Target, FMN reductase from Flavobacteriales (possibly one domain of it): MKIIAFAGSNSSTSINKQLVIYASSLLNEDQIEILDLDDYTIPTFDIDIEKAQGFSDEVKRFYHKLVEANVLLISLAEHNACITAVFKSYMDWCSRINSKFLEGKKIFVMSTSPGGYGGKNSLEVGSKLITKLGGEILVDFSLPKFNDNFVEGRITNQELNEELVIKVNEFKNKL
Parent at the outset, an 81-residue minibinder: GEEEEYRALRRKYKSKAKAEINKVLKKHGDLSPATLQEILALRVYYEIRFNNKVAEKFPGLDVAAIEDDDDDDDDDDDDDQ

Here is the predicted structure of the unmutated complex.
């Protein structure tokens, strides 16, 4: 079983990357690869670029990473009550190759933010997009007030951590 | 025995953590607060993975005793040199 985890952000300081790394550790699987969207050079999706040049090696490289996985853990950063432009653009490029490129994937979607809403708008929007692309979302999780509740690589609030553990166990049982 | 298998597993996970941390250091080159947080996240990740694997493979092993012995060796090297 091949598992890919990544944050829907290209920020090197991504709090969503920290969350998805922690959640991945709780899954206790040997074949987890953590991606960073910042490691890819992919322009904003543009139909004129696609027409002129097709799919770059970087687009294909990212696409094949996702397609080869059976399981995805995705933590969605929130910009202006929505998913990030970079996540949307990467999904756009992949969808041009295969509009159902997430078909057969079992997915744990999560979010966090510094505020009390924990990125729930991004979670809602991103979940609809992931489902449209063929993905099967088995569970989700939102971590409010990241700076208060996540310290040195872990969730420190007992109730929130127990919630995540329950979601991870639920996810494992549905795999 | 199990103690040697435990120590081998511990070395494996420390090596995995070190490899990933080195990639982060090469990518950023500097110990900014952001880079430190990424390194800490990786250390915690591999610590959790290791502890869970130990619980699965060695359920009756006295891990605390092994770690106390190995820490005492490190402390002896530091104390008198």

Enzymes of this kind reduce flavins. The site on the target combines helix residues K17, Q18, I21, Y22, S24, S25, D38 and D39, strand residues I32 and I34, and loop residues S12, T13, N28, E29, D30, D36, E152, G153 and R154. It is a greasy patch ringed by charge, much of it negative.

The binder meets it mostly with its second helix. There Y45 lies against I21, S24, S25 and I34 of the target, and I48 against Y22 and S25. R49 and K53 pair with D30, E47 with R154, and E38 with K17, though E38 also sits near the like-charged D36. A34, L40, A41 and V44 make smaller contacts. From the first helix, K27 reaches D36 and D39.

Structures and binding outcomes here are all computed from a modelled interface, and none is measured. Each candidate changes the current parent, and replaces it only if predicted to bind better.

## Candidate 1: I48L

From what the model says, I48L likely diminishes binding, and by a large margin. The parent stays. In the parent, binder residue I48 rests on Y22 and S25 of the target. The model finds no dependable placement for L48, so its new contacts can't be read. Leucine is as greasy as isoleucine but branches further from the backbone, so shape may be what matters here.

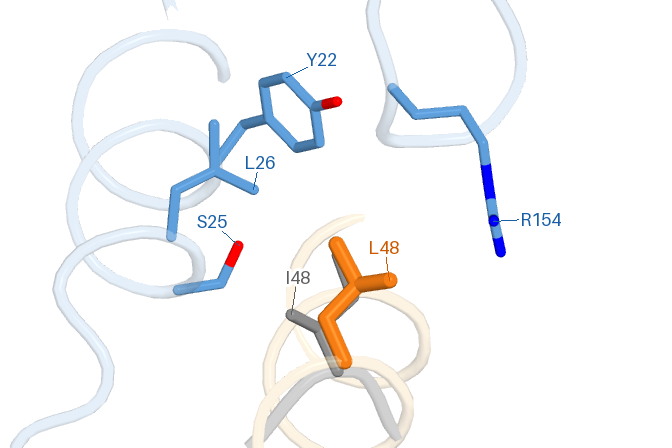
In this close-up of I48L, the old side chain is gray, the new one orange, and target residues Y22, S25, L26 and R154 are blue. In every panel, a dashed line is a polar contact in that particular model; only those that persist from model to model count as bonds in the text.

## Candidate 2: Y45I and E56D

Y45I and E56D, binding outlook: likely negative, and strongly so. The parent stays. Y45 covers target residues I21, S24, S25 and I34, while E56 only grazes N28. Neither new side chain is placed reliably. Isoleucine lacks tyrosine's broad ring, which may leave that patch poorly covered, but the two mutations come together and can't be separated.

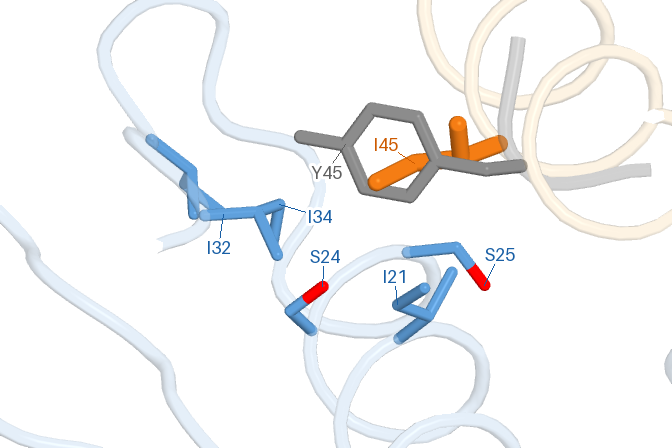
Close-up of Y45I with target residues I21, S24, S25, I32 and I34.

## Candidate 3: E38L

The E38L variant, set against the parent, is predicted to be a much stronger binder of the target. It becomes the new parent. E38 pairs with K17 but sits close to D36, another negative charge. L38 gives up the salt bridge and lies against T13 and K17 instead. Elsewhere, binder residue H28 gains a hydrogen bond to S12, and A41 loses I21. Relief from the repulsion, together with the new nonpolar contact, probably outweighs the lost pairing.

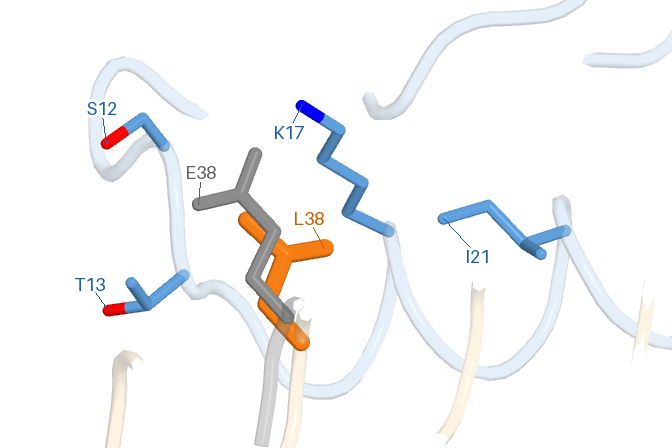
Close-up of E38L with target residues S12, T13, K17 and I21.

## Candidate 4: L40F

L40F is predicted to leave binding to the target about unchanged, so the parent stays. Both L40 and F40 rest on target residue E152, and binder residue A41 recovers its contact with I21. The larger aromatic ring reaches no additional target residue, which may be why its extra bulk earns nothing.

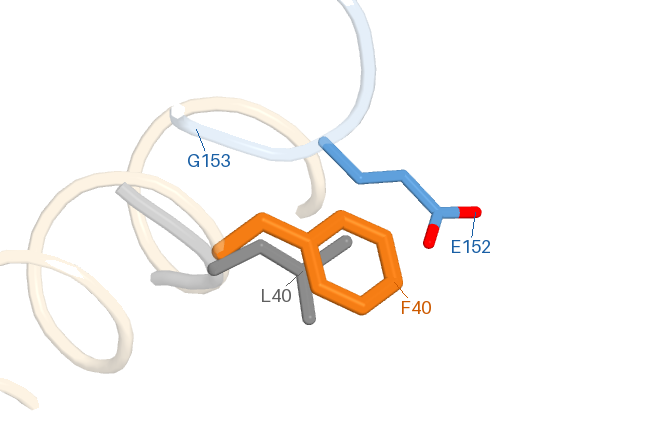
Close-up of L40F with target residues E152 and G153.

## Candidate 5: A34M and I48V

From what the model says, A34M and I48V together likely have almost no effect on binding. The parent stays. M34 keeps the contact that A34 has with T13. V48 holds S25 but loses Y22, which binder residue V44 now touches instead. R49 gains contact with S25, while N52 loses N28. Valine is smaller than isoleucine but still nonpolar and branched next to the backbone, so it may be a tolerable stand-in, although the paired mutation could mask a small cost.

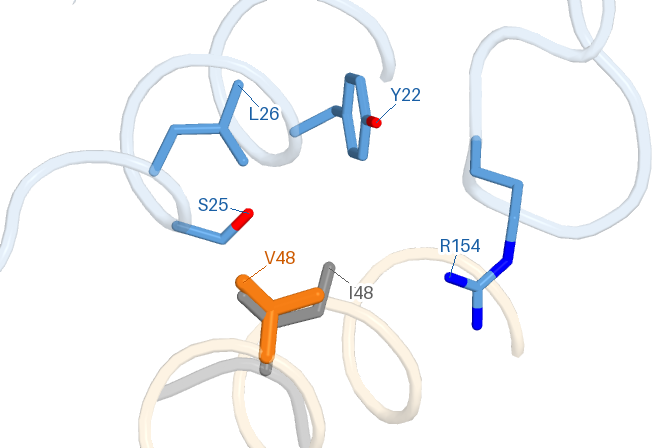
Close-up of I48V with target residues Y22, S25, L26 and R154.

## Candidate 6: I48Q

I48Q binding outlook: likely negative, by a plain margin. The parent stays. Q48 still touches S25 on the target but no longer reaches Y22. Glutamine is polar, and it probably gains too little here to repay the loss of a greasy side chain against Y22's ring.

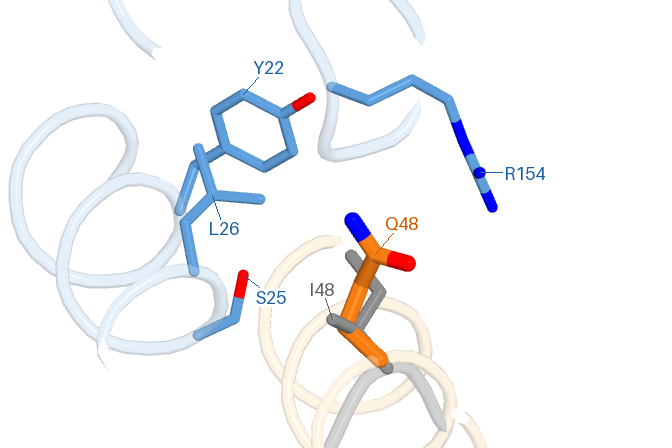
Close-up of I48Q with target residues Y22, S25, L26 and R154.

## Candidate 7: A34H and A41M

The A34H and A41M variant, set against the parent, is predicted to be a far weaker binder of the target. The parent stays. The two alanines make small contacts, A34 with T13 and A41 with Q18. Neither replacement has a trustworthy position in the model. Both are much bulkier than alanine, so crowding is a reasonable suspicion, but the pair doesn't show which one does the harm.

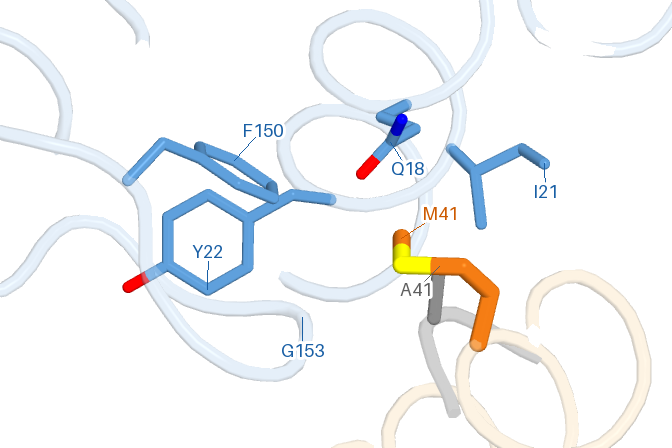
Close-up of A41M with target residues Q18, I21, Y22, F150 and G153.

## Candidate 8: Y13T and E47I

Y13T and E47I together are predicted to weaken binding to the target severely. The parent stays. Y13, on the first helix, only brushes D30, whereas E47 forms a salt bridge with R154. Neither T13 nor I47 on the binder keeps a steady contact. K27 and E56 gain hydrogen bonds to S12 and N28, while H28 loses its own to S12. Isoleucine has no charge to offer R154, a likely part of the cost, though Y13T may contribute too.

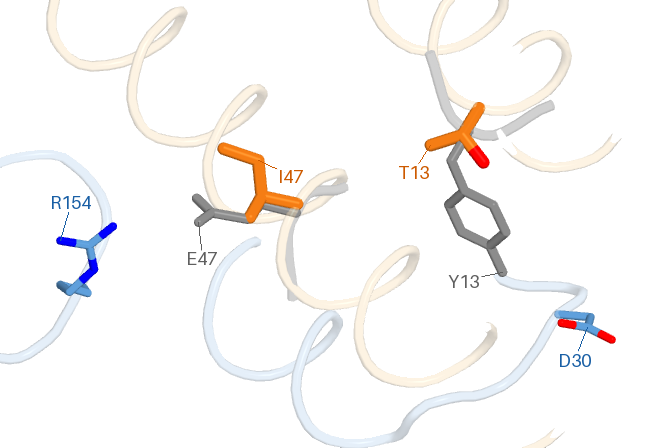
Close-up of Y13T and E47I with target residues D30 and R154.

## Candidate 9: R49F

From what the model says, R49F likely diminishes binding by a large margin. The parent stays. R49 forms a salt bridge with target residue D30 and hydrogen-bonds through its side chain to the backbone of E29 and D30. F49 still lies against N28, E29 and D30, so contact survives while the polar pairing disappears. An uncharged ring beside two acids probably can't replace what a positive charge provides.

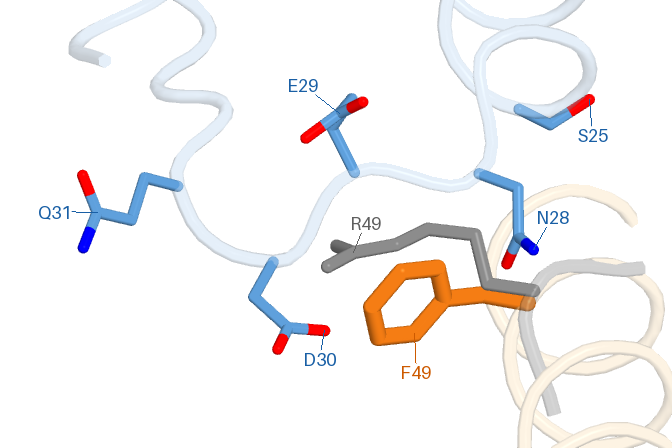
Close-up of R49F with target residues S25, N28, E29, D30 and Q31.

## Candidate 10: I48T

I48T binding outlook: likely negative, again by a plain margin. The parent stays. T48 keeps S25 and loses Y22. Threonine branches next to the backbone, as isoleucine does, but carries a hydroxyl and less nonpolar surface. Branching alone therefore seems insufficient, and the position appears to want grease as well.

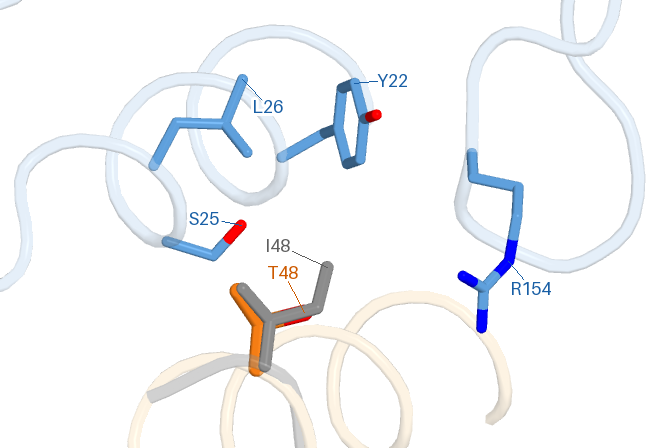
Close-up of I48T with target residues Y22, S25, L26 and R154.

## Candidate 11: K27R and A41K

The K27R and A41K variant, set against the parent, is predicted to be a far weaker binder of the target. The parent stays. K27 touches S12 and pairs with D36, D38 and D39, while A41 rests on Q18. Neither R27 nor K41 is confidently placed. Arginine keeps the positive charge at 27, so charge alone doesn't explain the drop. A long, charged lysine in place of small A41 may contribute, but the pair leaves this open.

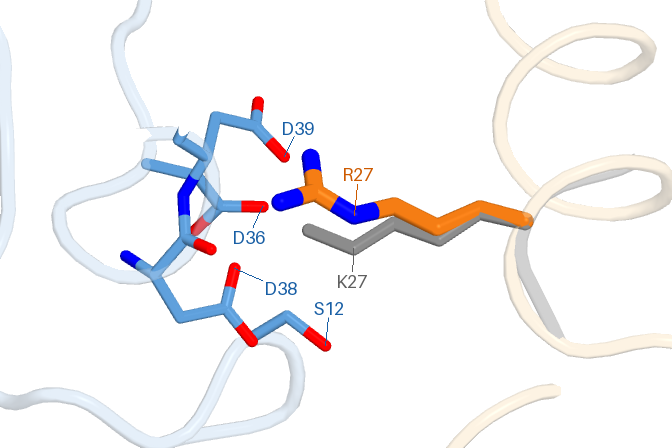
Close-up of K27R, with the variant laid onto the earlier design's pose, and target residues S12, D36, D38 and D39.

## Candidate 12: Y13R and Q37V

Y13R and Q37V together are predicted to weaken binding to the target greatly. The parent stays. Y13 only grazes D30 and Q37 only grazes Q18, and neither replacement has a dependable position. So little contact is at stake in the parent that the contacts don't explain the size of the fall.

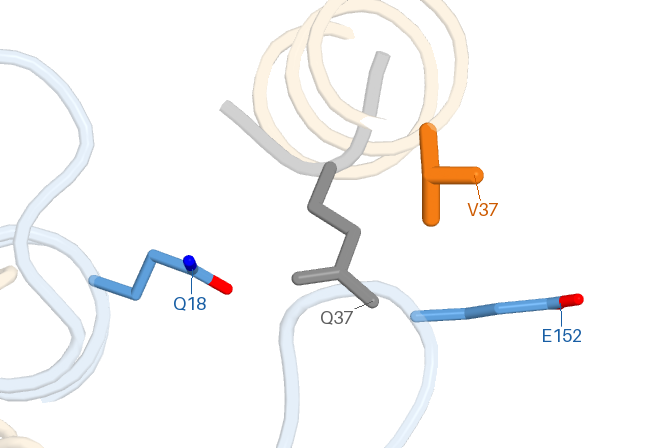
Close-up of Q37V, with the variant laid onto the earlier design's pose, and target residues Q18 and E152.

## Candidate 13: L38Q

From what the model says, L38Q likely diminishes binding, by a plain margin. The parent stays. L38 touches both T13 and K17 on the target, while Q38 keeps only K17. A41 gains I21, which doesn't make up the difference. Glutamine is as uncharged as leucine, so avoiding repulsion from D36 is probably not the whole benefit at 38, and nonpolar character seems to count too.

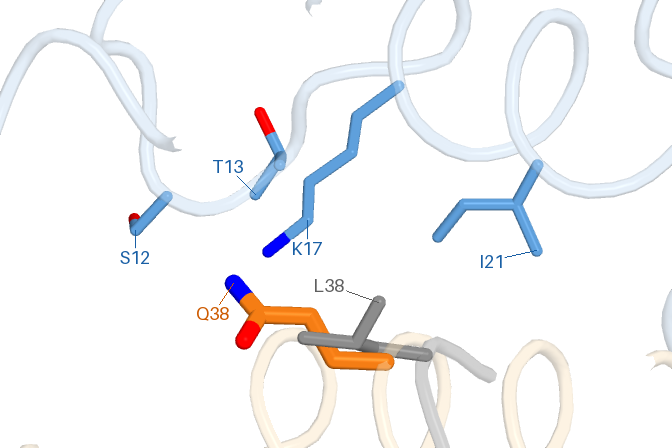
Close-up of L38Q with target residues S12, T13, K17 and I21.

## Candidate 14: T35V and Q37A

T35V and Q37A, binding outlook: likely positive, by a plain margin. This candidate becomes the new parent. Both positions lie at the edge of the interface, 35 beside T13 and 37 beside Q18, and both contacts stay as slight as before. The contacts don't explain the gain, and the pair doesn't show which mutation brings it.

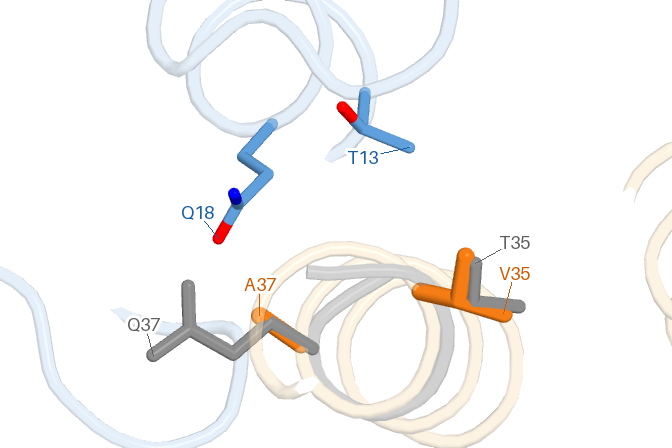
Close-up of T35V and Q37A with target residues T13 and Q18.

## Candidate 15: L40A and V44T

The L40A and V44T variant, set against the parent, is predicted to be a stronger binder of the target, by a plain margin. It becomes the new parent. A40 still touches E152. T44 keeps V44's contacts with G153 and R154, and its side chain adds a hydrogen bond to the backbone of E152. K27 gains a hydrogen bond to S12 and A41 gains Q18, while H28 loses S12 and R49 loses some contact with D30. The new bond at 44 is a likely contributor, but L40A isn't tested apart from it.

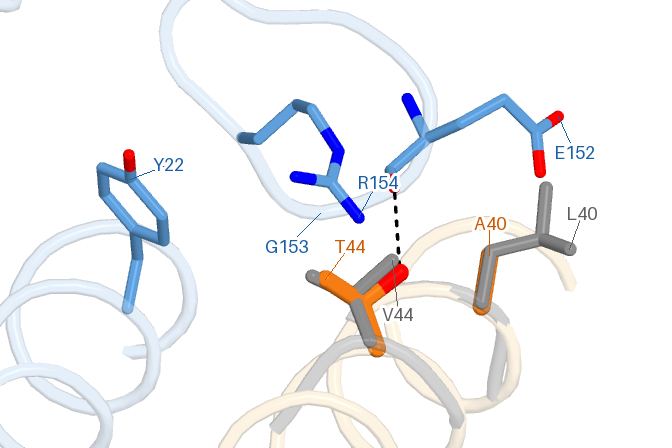
Close-up of L40A and V44T with target residues Y22, E152, G153 and R154.

## The final design

The last parent is the overall best, predicted to bind far better than the starting design. It carries T35V, Q37A, E38L, L40A and V44T: GEEEEYRALRRKYKSKAKAEINKVLKKHGDLSPAVLALIAALRTYYEIRFNNKVAEKFPGLDVAAIEDDDDDDDDDDDDDQ

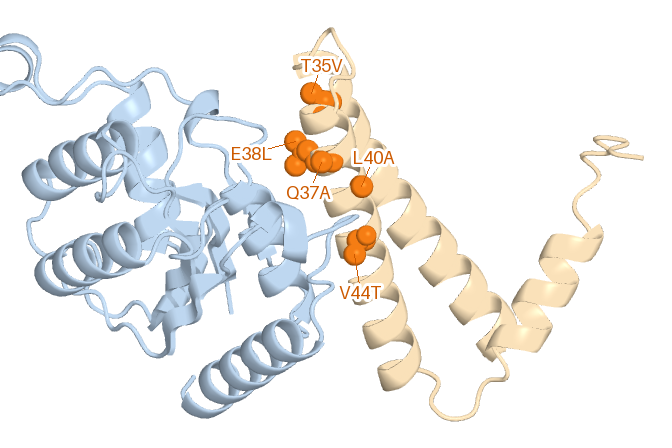
The whole final complex, with the target pale blue, the binder pale orange, and side chains that differ from the start shown as orange spheres.

## What this target wants from a binder

The predictions favor a greasy core with charge placed around it. At 48, facing Y22 and S25, they favor isoleucine. Valine seems tolerable, though it is seen only alongside A34M, while leucine, glutamine and threonine all cost binding. At 45, tyrosine covers I21, S24, S25 and I34, and its one replacement fails in company with E56D. At 38, a nonpolar leucine beside T13 and K17 beats both glutamate and glutamine, so a negative charge near D36 is best avoided.

Positive charge suits the acidic rim. R49 answers D30 and E29, and phenylalanine there is costly. K27 faces D36, D38 and D39, and K53 also pairs with D30. Even arginine at 27 is doubtful, though it is tested only with A41K.

Near E152 and G153, a small side chain that can hydrogen-bond looks useful at 44, while 40 accepts leucine or phenylalanine about equally and alanine in the best design. Small residues at 34 and 41 look safest, with the doubt that their larger replacements are always tested in pairs.